# Interface mutations in a minibinder against a YiiX/YebB-like hydrolase

The starting design was a 64-residue minibinder, with two helices laid against a YiiX/YebB-like N1pC/P60 family cysteine hydrolase from Enterobacterales. All structures and binding outcomes were computed rather than measured.

Target sequence: MLHYTKHLMVDVMIGDIFLVRGGSKSSTAIVNAQKILYPKAKSSHVEFYLGEGSIIHSTGDNGVHLAFLLDELKDIKGEWKVIRLLGVTEQDTENLAKAAIYFLRQEYNVKYMMEGVDNKSFCSELIAKIYMKANIKILNGKDPSKVAPAHFDKEADQLSLWEDVTSEYHQIINKIKEN

Starting binder: MKRRRNDEDDDDIDDEDLYEIMFEEMLKAFRITTKKRKYSPKDVEFRLKSAERFFKRIEKILKR

Folding the sequences together gives this model.
Amino acid sequence: MLHYTKHLMVDVMIGDIFLVRGGSKSSTAIVNAQKILYPKAKSSHVEFYLGEGSIIHSTGDNGVHLAFLLDELKDIKGEWKVIRLLGVTEQDTENLAKAAIYFLRQEYNVKYMMEGVDNKSFCSELIAKIYMKANIKILNGKDPSKVAPAHFDKEADQLSLWEDVTSEYHQIINKIKEN
Amino acid sequence: MKRRRNDEDDDDIDDEDLYEIMFEEMLKAFRITTKKRKYSPKDVEFRLKSAERFFKRIEKILKR
Repeated sequence: MLHYTKHLMVDVMIGDIFLVRGGSKSSTAIVNAQKILYPKAKSSHVEFYLGEGSIIHSTGDNGVHLAFLLDELKDIKGEWKVIRLLGVTEQDTENLAKAAIYFLRQEYNVKYMMEGVDNKSFCSELIAKIYMKANIKILNGKDPSKVAPAHFDKEADQLSLWEDVTSEYHQIINKIKEN
Repeated sequence: MKRRRNDEDDDDIDDEDLYEIMFEEMLKAFRITTKKRKYSPKDVEFRLKSAERFFKRIEKILKR
């Protein structure tokens, strides 16, 4: 791997998916409920890496919104993992970024313009919508409205179409702490 | 203020609205986080530089 700028020397990519578990009672309930879908379910929440230390995700309190990676990781209880879809091209990452921003703008417009419309997406539904909008099939084309964090837990356990890139993020975090 | 370009229909996002939304979302992220924890001046500076790089990268992607 050879890169000619600071940003190109980092292997992490737009589209990487964080698999996390919150510390709340509702997070525990979400994990347990998902065991019907996947007995090894362990994630209550998923977040989409949007590059340059930025995350996009959907929460009950704030809907679709941006956050800083470093701050999000401080709130996570237990271990977290990051997975990356195999075969993602540079064009795919641009399409994913455009799709993520589309849903960010859509959320803003709904809040501002359409009183009473419930546009709440589960965290996992948002990610599936982003990939679908980017014309990248994931989870064998499952309807985003039916996608749960556990479906990504299964992908992280199988690693047939995804790779585990957790160590890449640990390296970045360690570099940031050193400086 | 309006942004007038010829028919550059390349996506669903208006560039000026996008910048405003991204800016407001980043300010919100700062406010939410500073309610929970103390930022040092270095922490603030790092996040501002990250946001600047992020805006520039998204701008390039949307520019075509």

The binder's first helix ran from target Arg105 and Leu104 across Leu66 and Phe68 to Asp71 and Asp75. Its second returned past target Leu70, Glu52 and Leu50 to Lys98 and Ile101. Each round mutated the incumbent, the best binder up to that point.

## Round 1: E25V+R37K

Glu25, in helix 1, lay against target His65, Leu66 and Leu104, while loop residue Arg37 bonded to target Asp75 and the Asp71 backbone. The variant was predicted to bind less strongly. The pose shifted, Val25 only grazed Leu66, and Lys37 found no stable partner. Both replacements may have lacked reach.

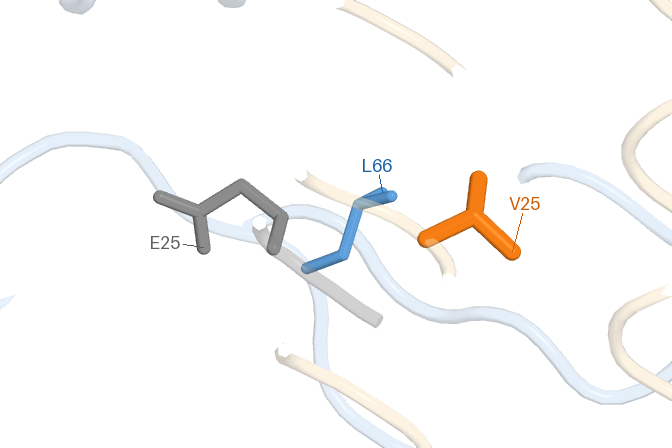
E25V near target Leu66, with the old binder overlaid on the new pose (old side chain gray, new orange, target residues blue). The close-ups each come from a single predicted structure, whose polar contacts are dashed; some don't hold up in repeat predictions, and the text doesn't count them.

## Round 2: F46Y+L62P

In helix 2, Phe46 rested on target Leu70 and Ile176, and Leu62 on target Lys98. Predicted binding deteriorated sharply. No reliable pose emerged. Proline may have disrupted the helix end, or the added hydroxyl may have suited its nonpolar neighbours poorly.

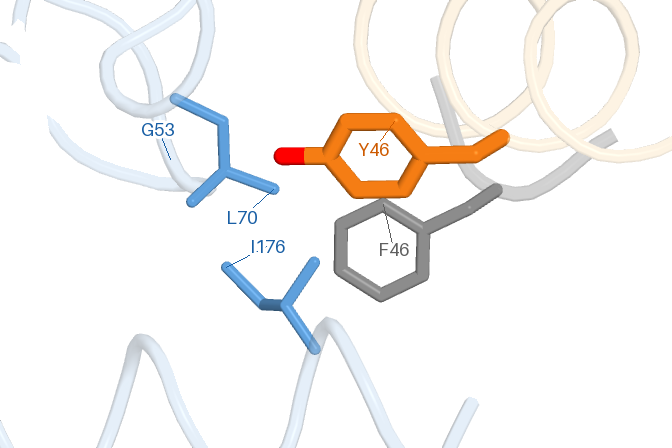
F46Y with target Gly53, Leu70 and Ile176.

## Round 3: M26R+F54H+R64Y

Met26 touched target Leu66 and Phe68; Phe54 covered target Leu50, Glu52, Ser54 and Leu66; terminal Arg64 sat near the like-charged target Lys98. With these mutations, binding would probably be severely compromised. The complex could not be modelled with confidence, plausibly because two hydrophobic contact residues had become polar.

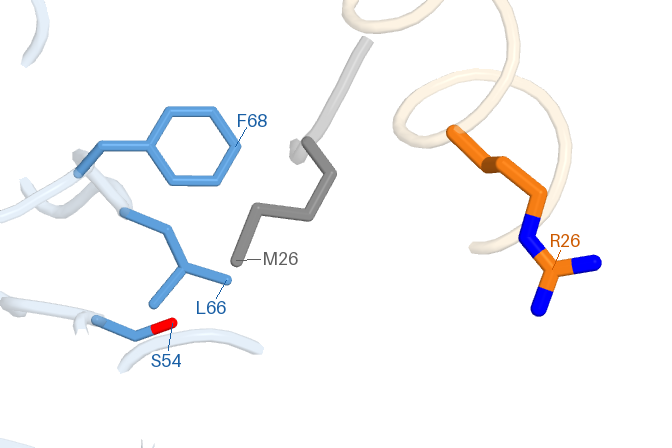
M26R, overlaid on the earlier pose, with target Ser54, Leu66 and Phe68.

## Round 4: F54K

Phe54, the helix 2 ring over target Leu50 and Leu66, was now mutated alone. Swapping in lysine gave a much weaker binder in the prediction. Again no dependable pose was found, suggesting that this leucine patch tolerated a charge poorly.

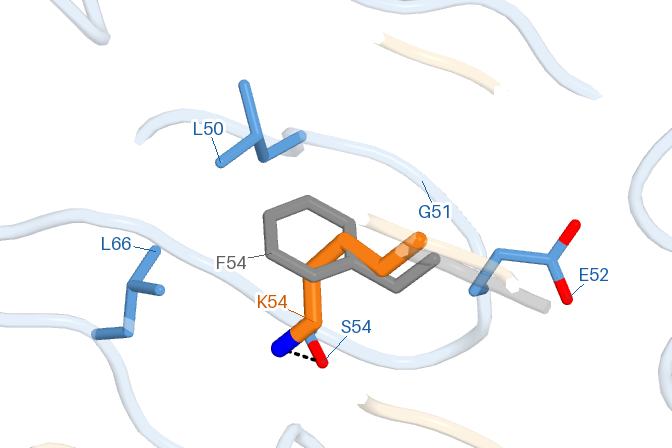
F54K with target Leu50, Glu52, Ser54 and Leu66.

## Round 5: A29N+Y39H+I58V

Ala29 met target Phe68, loop residue Tyr39 hydrogen-bonded to target Asp71, and Ile58 leaned on target Ile101. In predicted binding, the combination was a step backward. In a shifted pose, His39 made no lasting contact, while Asn29 and Val58 merely brushed Leu66 and Ile101, respectively. Any of these losses could have contributed.

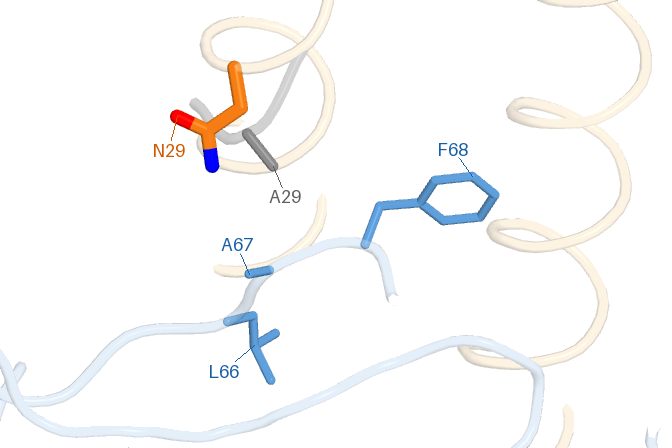
A29N with target Leu66, Ala67 and Phe68.

## Round 6: F30Y+I32F+R53A

Phe30 lay on target Phe68, Ile32 skimmed target Asn62, and Arg53 formed a salt bridge with target Glu52. Binding was expected to persist essentially unchanged. The binder repositioned, with Tyr30 hydrogen-bonding to target Ser54 and Phe32 settling against Asn62. These gains may have offset the bridge that Ala53 could not form.

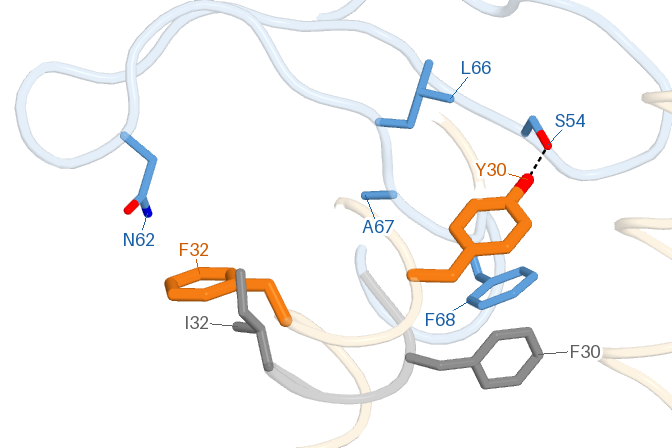
F30Y and I32F with target Ser54, Asn62, Leu66 and Phe68, the old binder overlaid on the new pose.

## Round 7: R57K

Arg57, in helix 2, contacted target Ile14 and paired with target Glu52. The variant was predicted to bind about as strongly as the incumbent, which was retained. Lys57 touched both residues without the salt bridge, so that bridge appeared dispensable.

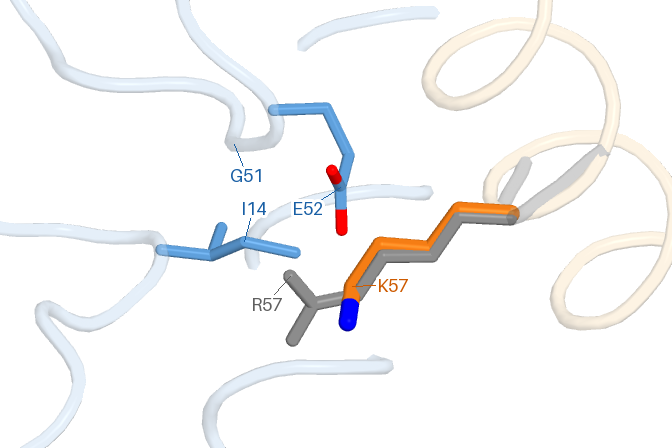
R57K with target Ile14, Gly51 and Glu52.

## Round 8: R47Y

Arg47, in helix 2, rested on target Phe68 and bridged to target Asp71, but lay close to the positive target Lys74. Predicted binding improved greatly, and the variant became the incumbent. Tyr47 kept the Phe68 contact and hydrogen-bonded to the Asp71 backbone, while binder Met22, Ala29 and Thr33 gained packing. A neutral ring with a polar tip probably suited this boundary between hydrophobic and charged surface.

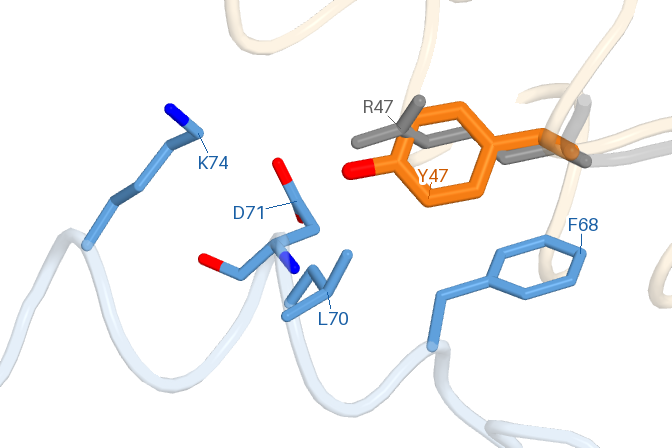
R47Y with target Phe68, Leu70, Asp71 and Lys74.

## Round 9: L18N

Leu18, early in helix 1, packed against target Ile101 and Arg105. With asparagine there, binding would probably be badly compromised. Asn18 held no steady contact, the pose moved, and binder Met22 and Glu25 lost packing. The leucine may have anchored this end of the helix.

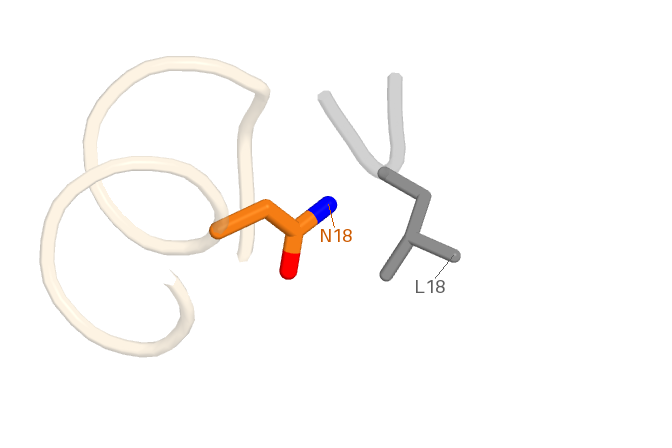
L18N, with the old binder overlaid on the new pose.

## Round 10: Y47I

Tyr47 joined target Phe68 to the backbone of target Asp71. Substituting isoleucine left a far weaker binder in the model. Ile47 still reached Phe68 but could not form the hydrogen bond. Removing the original charge was therefore probably not enough; the ring, its hydroxyl or both seemed to matter.

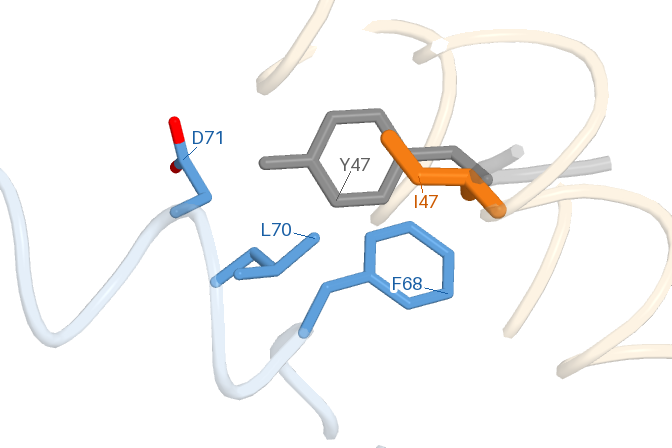
Y47I with target Phe68, Leu70 and Asp71.

## Round 11: E24A+F54A

Glu24 hydrogen-bonded to target Tyr108, and Phe54 covered target Leu50, Ser54 and Leu66. For predicted binding, the pair was a step back from the incumbent. Ala24 still touched Tyr108, but Ala54 reached only target Glu52, and the shift in pose took binder Met26 and Phe30 off target Phe68. Lost hydrophobic bulk was a plausible cause, though not an isolated one.

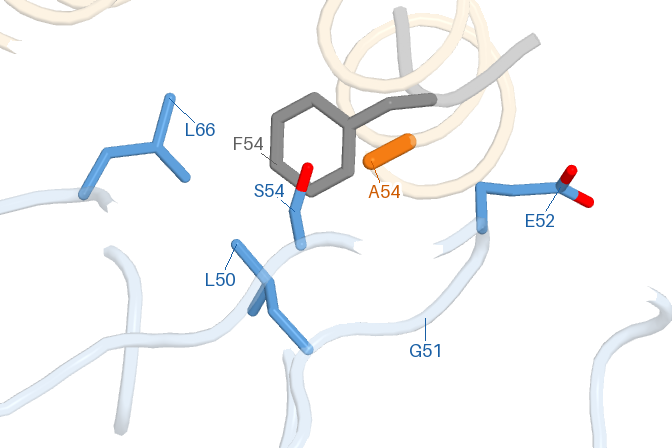
F54A with target Leu50, Glu52, Ser54 and Leu66.

## Round 12: T33R+R57L

Thr33, late in helix 1, sat against target Phe68 and Asp71, and Arg57 against target Ile14 and Glu52. Binding was expected to weaken markedly. Arg33 gained a salt bridge to Asp71, but the pose moved and binder Lys36 and Arg37 lost bonds to that residue, perhaps through crowding. Leu57 touched Gly51 and Glu52, leaving Ile14.

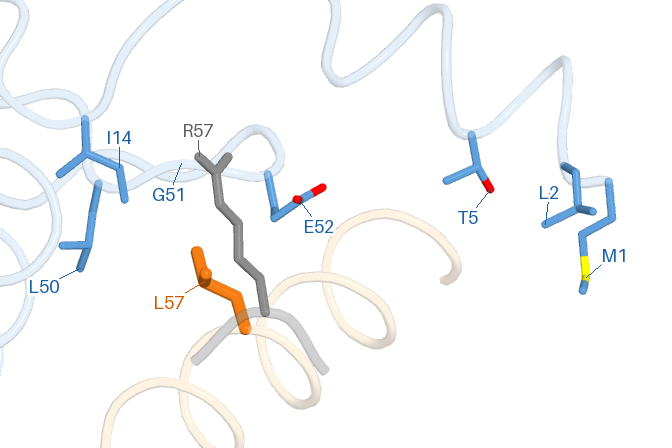
R57L with target Ile14, Leu50, Gly51 and Glu52.

## Round 13: R5K

Arg5, in the N-terminal loop, had no persistent target contact. The variant was predicted to bind about as strongly and was not adopted. Lys5 likewise stayed free, consistent with a conservative exchange outside the interface.

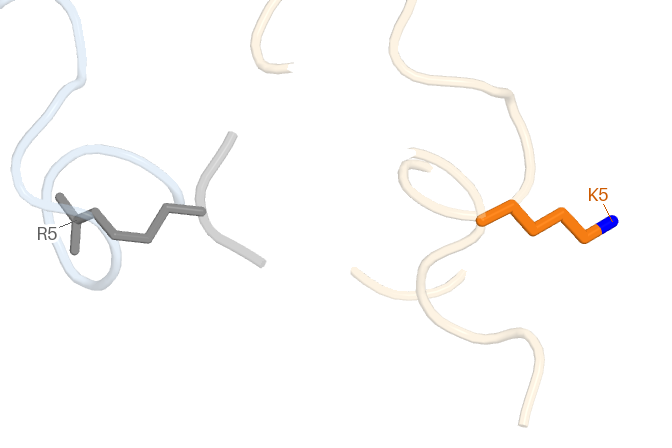
R5K, with the old binder overlaid on the new pose.

## Round 14: T33S+R57K

Thr33 packed against target Phe68 and Asp71, and Arg57 against target Ile14 and Glu52. Computed binding deteriorated. Ser33 hydrogen-bonded to Asp71 but left Phe68, and Lys57 touched only Glu52. Because R57K alone had been neutral, albeit in an earlier incumbent, suspicion fell on the loss of threonine's methyl group.

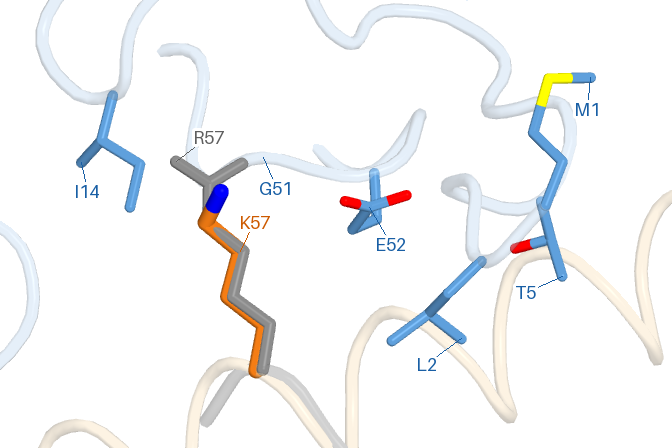
R57K with target Ile14, Gly51 and Glu52.

## Round 15: N6K+L62Y

Loop residue Asn6 had no regular partner, and Leu62, at the end of helix 2, now touched target Ile101. With both mutations, binding would probably be improved, and they were carried forward. Lys6 remained unengaged, whereas Tyr62 spanned target Lys98 and Ile101. Its broader ring was the likelier contributor, although it was not tested alone.

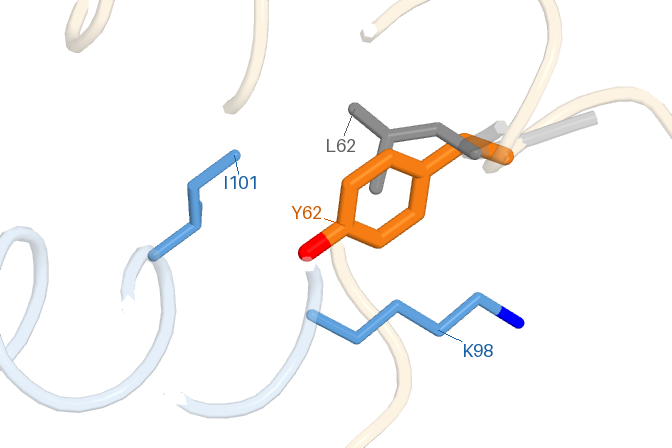
L62Y with target Lys98 and Ile101.

## Round 16: I58P+Y62F

Ile58 just reached target Ala97, and Tyr62 lay across target Lys98 and Ile101. These swaps produced a much weaker predicted binder. No credible pose was obtained. Proline, which cannot donate a backbone hydrogen bond, probably distorted helix 2 and obscured any effect of losing the hydroxyl.

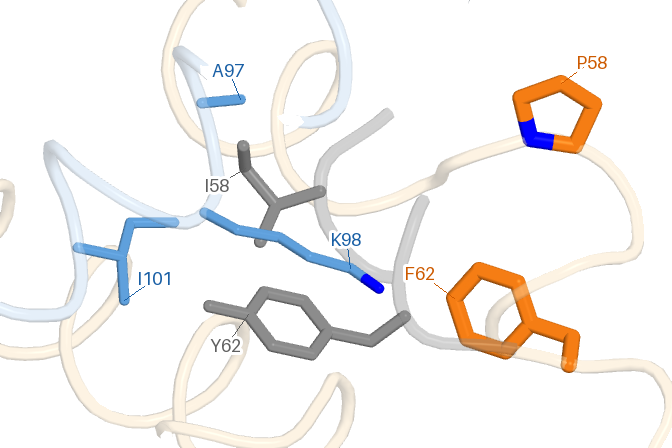
Y62F and I58P, overlaid on the earlier pose, with target Ala97, Lys98 and Ile101.

## Round 17: D7M+E8R+I58M

Loop residues Asp7 and Glu8 lacked stable contacts, and Ile58 only skimmed target Ala97. In predicted binding, this was an improvement, and the variant became the incumbent. Met58 packed against target Ala97 and Ile101, while Met7 and Arg8 stayed free. The pose shifted, bringing binder Asp10 and Leu18 onto target Tyr102 and binder Asp15 to target Lys98. Methionine's reach may have helped, but so may the altered loop charge.

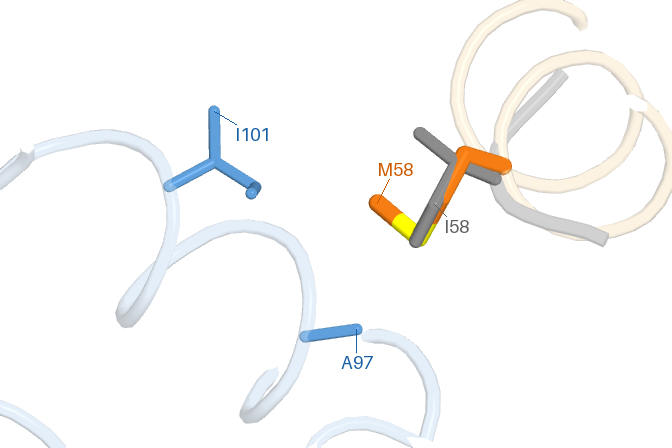
I58M with target Ala97 and Ile101.

## Round 18: D11E+S50L

Loop residue Asp11 had no steady partner; Ser50, in helix 2, touched target Phe68 and hydrogen-bonded to the target Glu52 backbone. Binding was expected to remain much the same, and the incumbent stood. Glu11 stayed unengaged, and binder Leu50 kept only the Phe68 contact. New packing elsewhere may have balanced the lost bond.

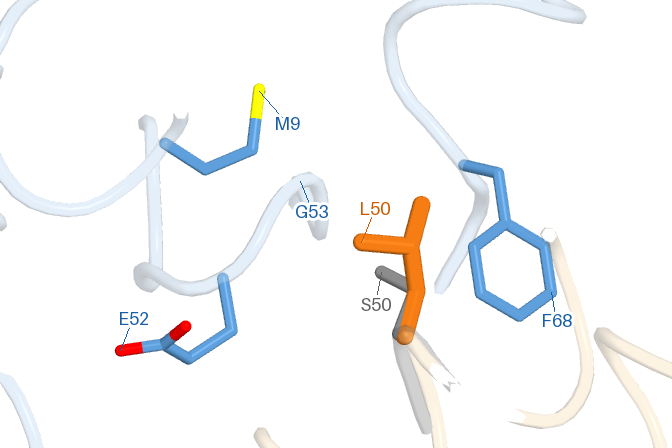
S50L with target Met9, Glu52, Gly53 and Phe68.

## Final design

The best design overall came from round 17 and carried N6K+D7M+E8R+R47Y+I58M+L62Y. It was predicted to bind far better than the starting design, with a confidently modelled interface.

Final binder: MKRRRKMRDDDDIDDEDLYEIMFEEMLKAFRITTKKRKYSPKDVEFYLKSAERFFKRMEKIYKR

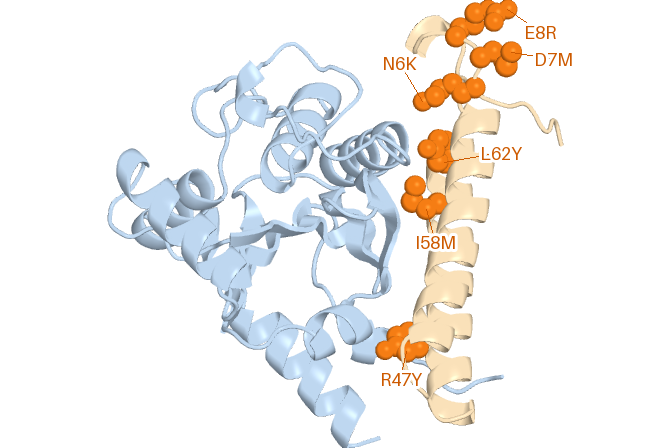
The final complex, with the target pale blue, the binder pale orange and side chains differing from the start as orange spheres.

## What the target wants from a binder

The predictions favored hydrophobic cover of target Leu50, Leu66, Phe68 and Leu70, supplied by binder Met26, Phe30, Phe46, Tyr47 and Phe54. Single mutations gave the clearest evidence: tyrosine at 47, combining a ring with a backbone hydrogen bond, phenylalanine over lysine at 54, and leucine over asparagine at 18. Combined mutations suggested long or aromatic side chains at 58 and 62, facing target Ala97, Lys98 and Ile101, and threonine at 33.

Around this core, the models retained binder Lys36, Arg37 and Tyr39 against the acidic patch of target Asp71 and Asp75, and binder Glu24 and Glu25 against target Arg105. The salt bridges from binder Arg53 and Arg57 to target Glu52 each seemed more negotiable. The predictions argued against proline in helix 2, polar or charged replacements for hydrophobic anchors, and shortening side chains that already reached the target.